Substitutions in a minibinder against a transposase IS200-like domain-containing protein

The target was a bacterial transposase IS200-like domain-containing protein.

Target sequence: MLKRYEHRPAHLLLNNASYFITGSIYLKRHLLNDQLKEQLTALLQQTFTEFSWTLEHWVVLNNHYHLMAFSHKGEDLPKIIGRVHYQSGQLIRKAYPSNLPAWWNYWDYCPRDEKDYLIHLNYLLNNPVKHGYTKNLADYPFSSFHQHIEKVGRENLRRQFSDNPKYQSLILTEDDF

Starting binder sequence: MTFLEILAELKREAFREGDEDLLREAQRALSEYYRKHPNPQSPEAIAAEQMVHEMVQFFERLR

A model of the two together, with the target as the first chain:
Amino acid sequence: MLKRYEHRPAHLLLNNASYFITGSIYLKRHLLNDQLKEQLTALLQQTFTEFSWTLEHWVVLNNHYHLMAFSHKGEDLPKIIGRVHYQSGQLIRKAYPSNLPAWWNYWDYCPRDEKDYLIHLNYLLNNPVKHGYTKNLADYPFSSFHQHIEKVGRENLRRQFSDNPKYQSLILTEDDF
Amino acid sequence: MTFLEILAELKREAFREGDEDLLREAQRALSEYYRKHPNPQSPEAIAAEQMVHEMVQFFERLR
């Protein structure tokens, strides 16, 4: 819907690049219960793998998600997200019957360098605190935070946040609701 | 004013003025409502989302 309006730039077609991706439930409705969050996460992981992309990080909230993914062929992104939104949309409508679309279109951004990547990764990981779902990220289950802290360790993660503080002032219009 | 009355007024003014910024204001109000009222199937939630959906459709037809 919103995609058809815009003089918006075409979705990026960069191969072998990092993508920060946001998808939102239509009208920002809070339709993703715990089971749907688990099912959506599984669909995301499976579908990115099928297209040879690496899904590096994710967070799923009640009405939107953020992803960090490393591309194989950038042209696959609309197919990946389209398939995920189609399949998860069927699950959402089964749980909550409606004539409205399940999803809005998605938005993507390629971080410019390593610093920019870490700023967006911190934004992704901190998103449950930003939206008031939790005061402690360890308490929010629908995030790659847990795998990430296991992999890099508590001290390295603390430095990641403290060395890259600009995520706190990052403004993404799609995530402002 | 009630939440639905606030949305109805935003919708009425948006249609009268052709002001898409009022759609964005309605979207913010709906999101805040969902944070406080987690049942997406309540009659109030359904009426609210229908009003905002109608505003979305209106501006899509204007383009």
């Amino acid at each position: 819907m919103l995609k058809r309006y815009e003089h918006r730039p075409a979705h990026l077609l960069l191969n072998n690049a990092s993508y920060f991706i946001t998808g939102s439930i239509y009208l920002k409705r809070h339709l993703l219960n715990d089971q749907l969050k688990e099912q959506l996460t599984a669909l995301l992981q499976q579908t990115f793998t099928e297209f040879s992309w690496t899904l590096e990080h994710w967070v799923v909230l009640n009405n939107h998600y953020h992803l960090m993914a490393f591309s194989h062929k950038g042209e696959d992104l609309p197919k990946i997200i389209g398939r995920v939104h189609y399949q998860s949309g069927q699950l959402i409508r089964k749980a909550y019957p409606s004539n409205l679309p399940a999803w809005w279109n998605y938005w993507d951004y390629c971080p410019r360098d390593e610093k920019d990547y870490l700023i967006h990764l911190n934004y992704l990981l901190n998103n449950p605190v930003k939206h008031g779902y939790t005061k402690n990220l360890a308490d929010y289950p629908f995030s790659s935070f847990h795998q990430h802290i296991e992999k890099v360790g508590r001290e390295n993660l603390r430095r990641q946040f403290s060395d890259n503080p600009k995520y706190q002032s990052l403004i993404l219009t799609e995530d402002d609701f | 004013m009630t939440f639905l009355e606030i949305l109805a007024e935003l919708k009425r003014e948006a249609f009268r003025e052709g002001d898409e910024d009022l759609l964005r204001e309605a979207q913010r109000a709906l999101s805040e409502y969902y944070r406080k009222h987690p049942n997406p199937q309540s009659p109030e939630a359904i009426a609210a989302e229908q009003m905002v959906h109608e505003m979305v459709q209106f501006f899509e037809r204007l383009r």

All structures and binding effects described here were computed, and none was measured.

The first step, Q27->L in the binder's second helix, improved predicted affinity over the starting design. Glutamine had touched only target F177, whereas leucine also reached target L27 and W104. A nonpolar side chain probably suited this hydrophobic cluster better than an amide did. The variant became the current lead.

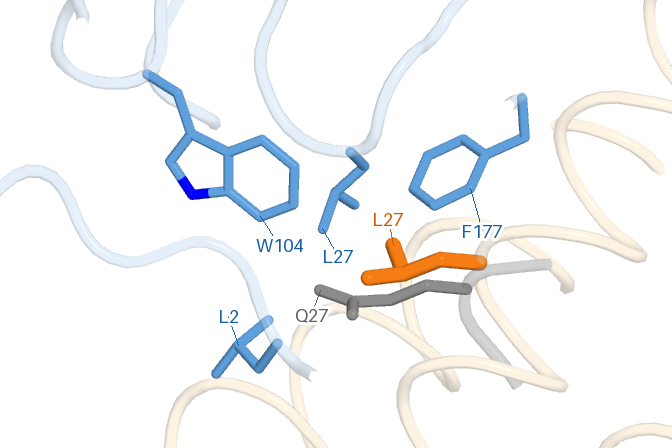
Q27->L beside target L2, L27, W104 and F177, with the old side chain gray, the new one orange and target residues blue. Dashes in these pictures mark polar contacts in a single prediction; the text follows the consensus of the predictions, so the two can differ.

The pair E32->R/Q41->M was expected to leave the complex about as stable as before. Position 32, in the second helix, made no lasting target contact with either charge. In the following loop, methionine kept the contact with target Y96 and added target P97, without evident benefit. Neither substitution was kept.

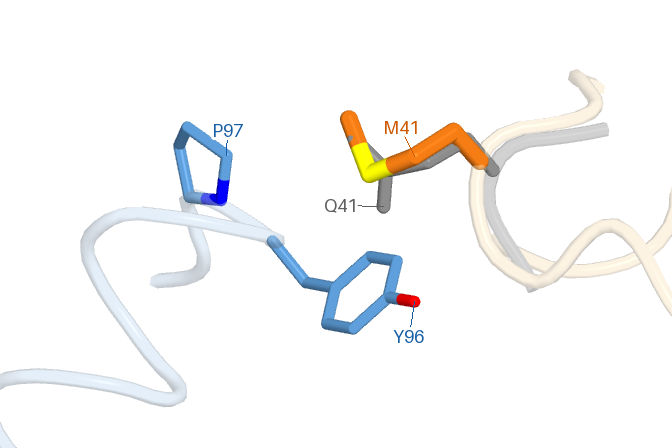
Q41->M beside target Y96 and P97.

The S31->V variant was much like the current lead in modelled binding. This second-helix serine had only grazed target H30, N63 and F177, while valine rested against target K28 and F177. The closer packing brought no clear gain, and serine stayed.

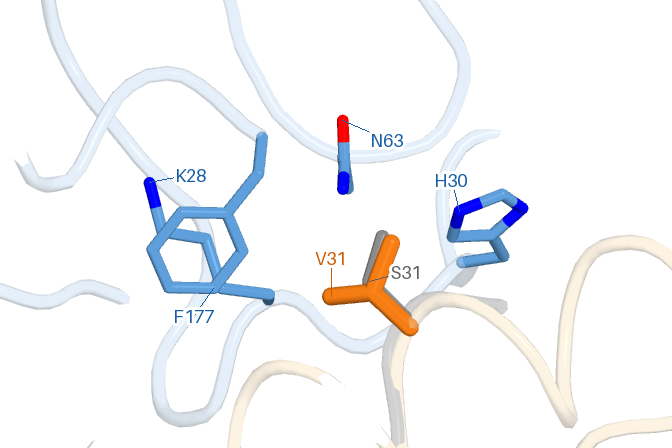
S31->V among target K28, H30, N63 and F177.

With R63->W at the binder's C-terminus, predicted binding went down. Arginine had no persistent target contact in the current lead. Tryptophan lay against target K3, and binder L23 and L27 picked up target Y5. These added contacts did not explain the decline, and the variant was dropped.

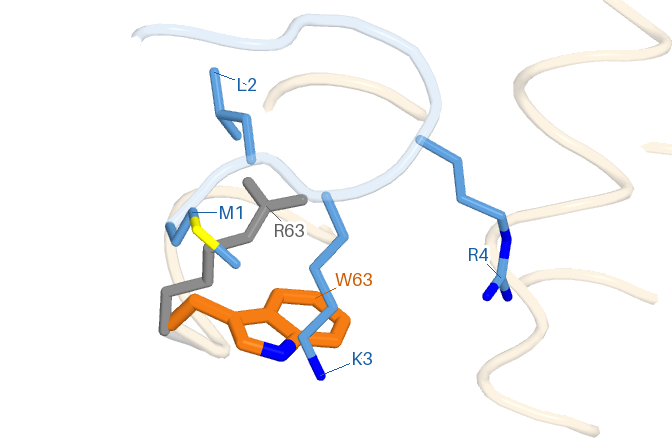
R63->W near target M1, L2, K3 and R4.

When the binder carried R63->E instead, its computed affinity held roughly steady. Neither side chain engaged the target consistently, which suggested that charge at this terminus mattered little. Arginine remained.

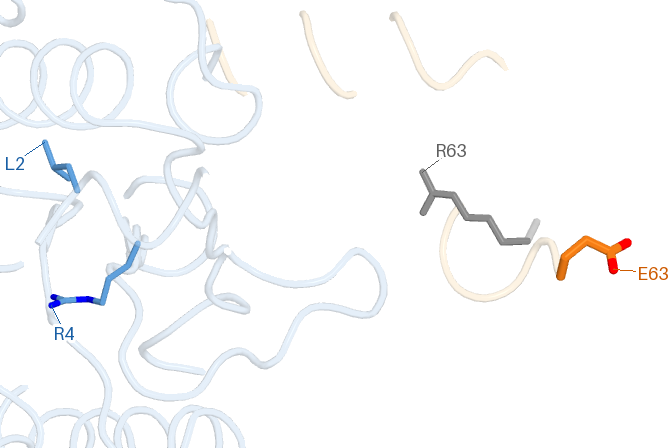
R63->E near target L2 and R4.

The E20->Q variant brought no real gain or loss in predicted binding and was set aside. This second-helix position had no regular partner on the target as either acid or amide, so removing the charge presumably changed little at the interface.

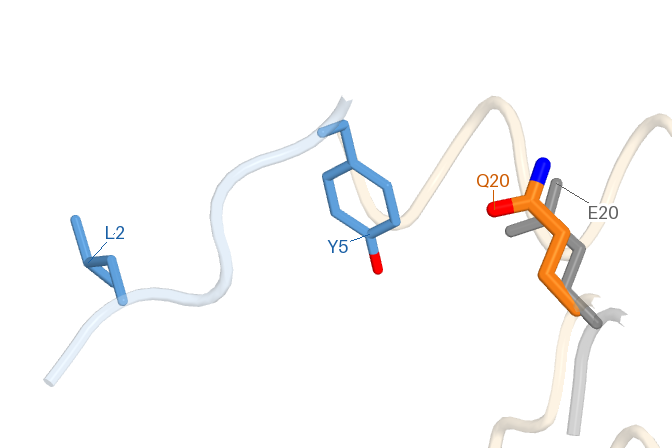
E20->Q with target L2 and Y5.

For N39->Q/Q41->P, both in the loop between the second and third helices, predicted affinity improved over the current lead. Position 39 made no stable target contact before or after, and proline touched target Y96 as glutamine had. Elsewhere, binder L30 gained target L27, while binder P40 lost target L31. Proline restricts the backbone and may have steadied the loop, but neither substitution was tested alone. Both were carried forward.

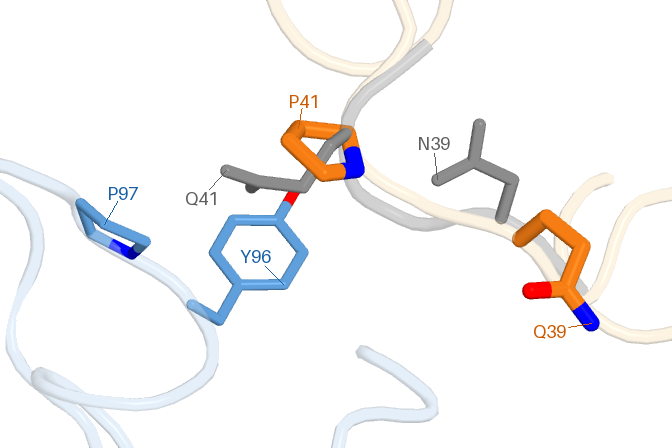
N39->Q/Q41->P with target Y96 and P97.

L23->M/R24->Q, in the second helix, was expected to weaken the complex greatly. Position 23 lacked a steady target contact in both forms, and position 24 merely traded a glancing touch on target D176 for one on target F177. Losing a positive charge near that acidic end of the target may have hurt, but the contacts did not account for so large a fall. The pair was discarded.

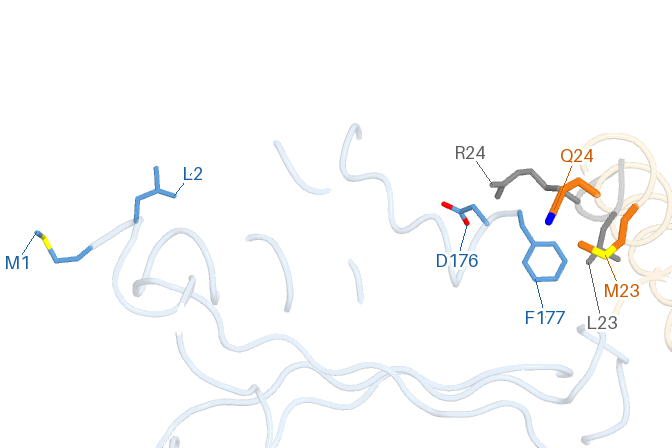
L23->M/R24->Q with target M1, L2, D176 and F177.

The R28->K variant was predicted to be a far weaker binder than the current lead. Lysine preserved both the charge and the contact with target F177 at this second-helix position, yet the binder shifted on the target. Binder S31 lost its hydrogen bond to target H30, binder R35 parted from the same histidine, and binder P40 left target Y96. Arginine, whose broad, flat guanidinium group may have seated the helix better against the phenylalanine ring, was retained.

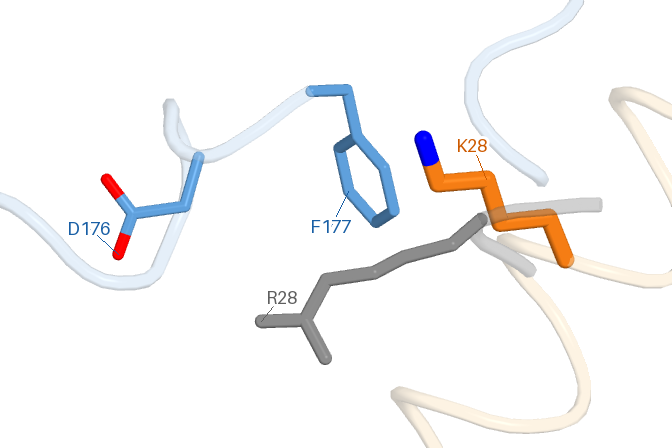
R28->K beside target D176 and F177.

With E49->V in the third helix, modelled binding went down. Glutamate had lain against target R29, formed a salt bridge with it and hydrogen-bonded to target Y96. Valine kept only the packing on that arginine, while binder P40 lost target Y96 and binder V52 lost target L27. The missing polar interactions were the likely cost, and valine was rejected.

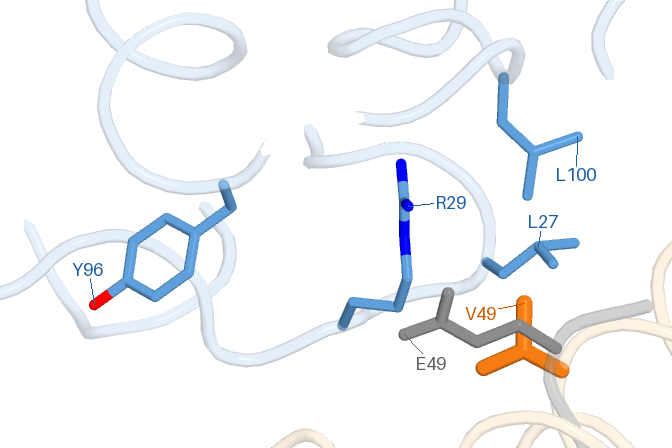
E49->V among target L27, R29, Y96 and L100.

When the binder carried E49->M, its predicted affinity fell steeply below that of the current lead. Methionine reached target L100 as well as R29, but gave up the same salt bridge, hydrogen bond and neighbouring contacts as valine. Extra hydrophobic reach apparently could not replace the carboxylate, so glutamate stayed.

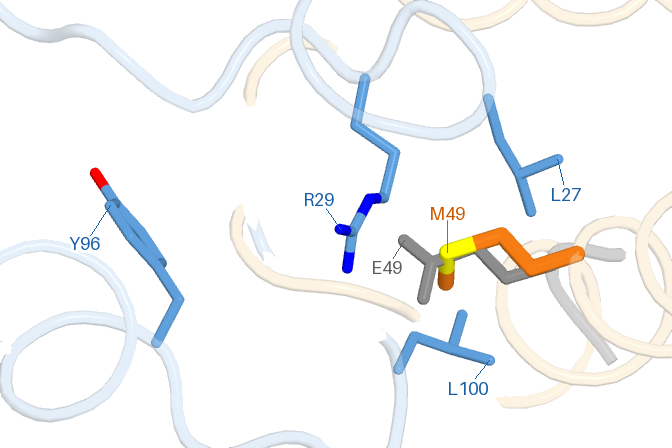
E49->M among target L27, R29, Y96 and L100.

The L27->Q/P41->F variant was dropped, with far poorer computed binding. Glutamine at binder position 27 again touched only target F177, giving up target L27 and W104, while phenylalanine in the loop spread across target A95, Y96 and P97. Binder L30 and V52 both lost target L27, and binder E49 lost its salt bridge to target R29. The result agreed with the first step's preference for leucine, although the loss could not be divided between the two substitutions.

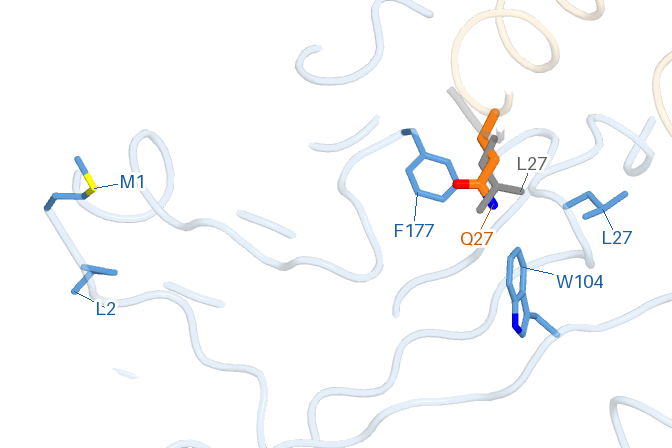
Binder L27->Q with target M1, L2, L27, W104 and F177.

For H53->E/V56->I in the third helix, predicted affinity was greatly diminished. Histidine had hydrogen-bonded to target Y26 and nestled against that tyrosine and target L100, while valine had brushed target Y26, L27 and W104. The variant could not be placed reliably on the target, so its contacts were unknown. A carboxylate may have been ill suited to this largely nonpolar patch, though the larger isoleucine could also have contributed. Neither was kept.

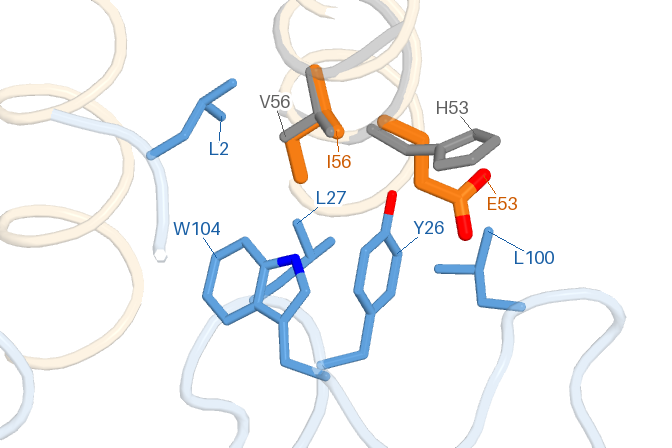
H53->E/V56->I, superimposed on the earlier design's pose, with target Y26, L27, L100 and W104.

Y34->S, late in the second helix, was expected to strengthen the complex greatly. Tyrosine had leaned on target R29 and H30 and hydrogen-bonded to target Y96. Serine still touched target R29 and formed a hydrogen bond to the backbone of target H30. One turn away, binder S31 now met target K28 and hydrogen-bonded to its backbone, although binder P40 lost target Y96. Removing the bulky ring probably let the helix settle against the main chain of this target loop. The variant became the current lead.

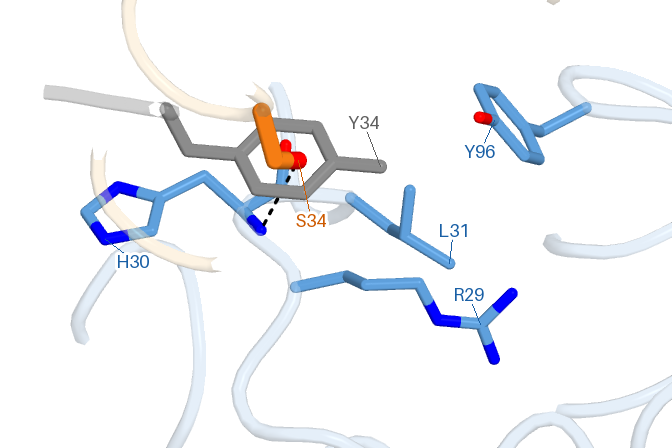
Y34->S beside target R29, H30, L31 and Y96.

The S34->P variant was modelled as a much weaker binder than the current lead. Proline only skimmed target H30, with no hydrogen bond. Binder S31 lost both its bond to the target K28 backbone and its contact with target F177, and binder P41 lost target P97. Proline cannot donate a hydrogen bond and tends to distort helices, and either property could have been responsible. It was not adopted.

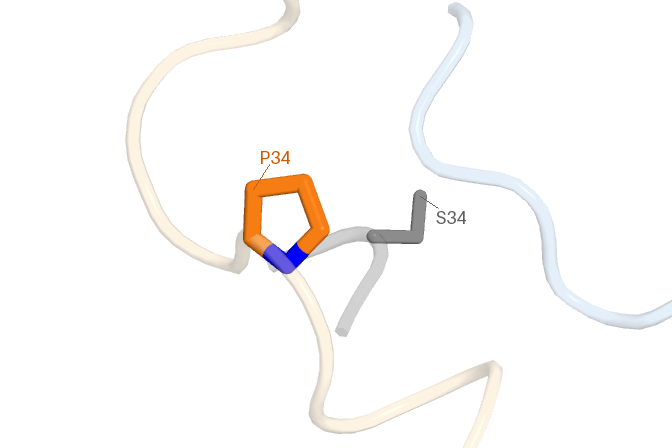
S34->P, with the earlier binder superimposed on the new pose.

With S34->Q, predicted binding also went down sharply. Glutamine touched target R29 and H30 and even kept the hydrogen bond to the histidine's backbone. Binder S31, however, lost its bond to the target K28 backbone and its packing against target K28 and F177. The longer side chain plausibly held the helix away, as tyrosine seemed to have done, so serine remained.

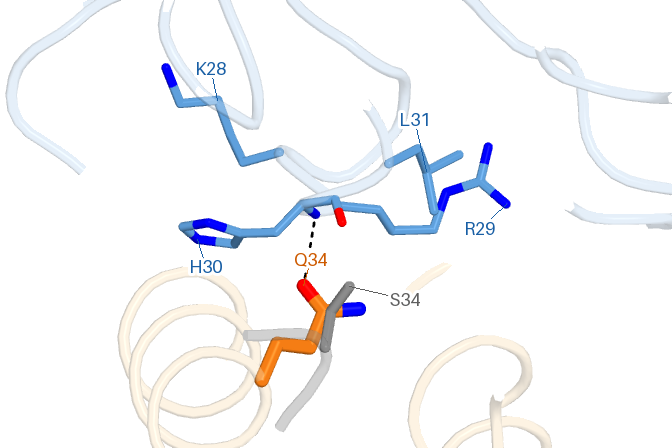
S34->Q beside target K28, R29, H30 and L31.

When the binder carried S34->N/E49->R, its computed affinity fell far below that of the current lead. No dependable arrangement of the complex emerged from which to read new contacts. Asparagine added bulk where serine had met the target backbone, and arginine put a positive charge where glutamate had paired with target R29 and Y96. Crowding and repulsion were both plausible but could not be separated, and the pair was discarded.

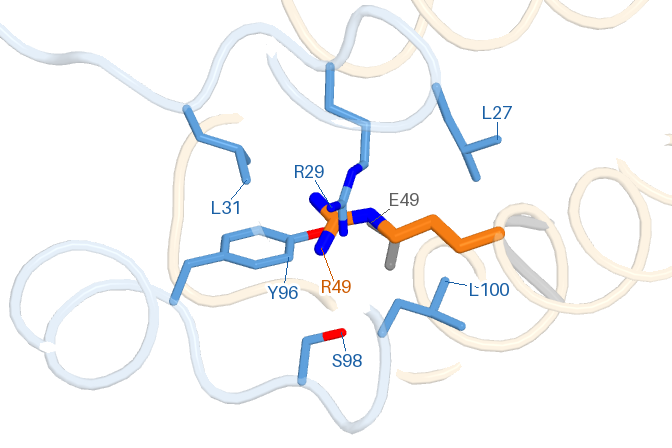
E49->R, superimposed on the earlier design's pose, with target L27, R29, L31, Y96, S98 and L100.

The best design overall carried Q27->L/Y34->S/N39->Q/Q41->P. It had a confidently modelled interface and was predicted to bind far better than the starting design.

Final binder sequence: MTFLEILAELKREAFREGDEDLLREALRALSEYSRKHPQPPSPEAIAAEQMVHEMVQFFERLR

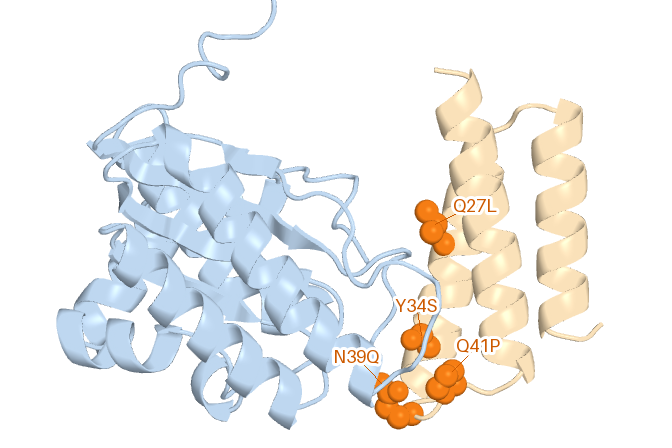
The whole final complex, with the target pale blue, the binder pale orange and the side chains that differ from the start as orange spheres.

Against this target, the predictions favored nonpolar packing beside a few well-placed polar bonds. Binder position 27 did best with leucine against target L27, W104 and F177, supported by the aliphatic binder residues L30, V52 and V56. Arginine was preferred at binder position 28, against target F177. Small serines at binder positions 31 and 34 bonded to the backbone of target K28 and H30. On the third helix, binder E49 supplied a carboxylate for target R29 and Y96, and binder H53 offered a hydrogen-bonding ring to target Y26 while touching target L100. In the loop, binder Q39 and P41 were favored as a pair and ended up against target Y96.

The predictions disfavored bulk or proline at binder position 34, nonpolar replacements at 49, and even the conservative lysine at 28. Tryptophan at 63 and the paired substitutions at 23 and 24 or at 53 and 56 also fared poorly. Added contacts alone did not reliably raise predicted affinity, and the largest predicted gain came from a smaller side chain that bonded to the target's backbone.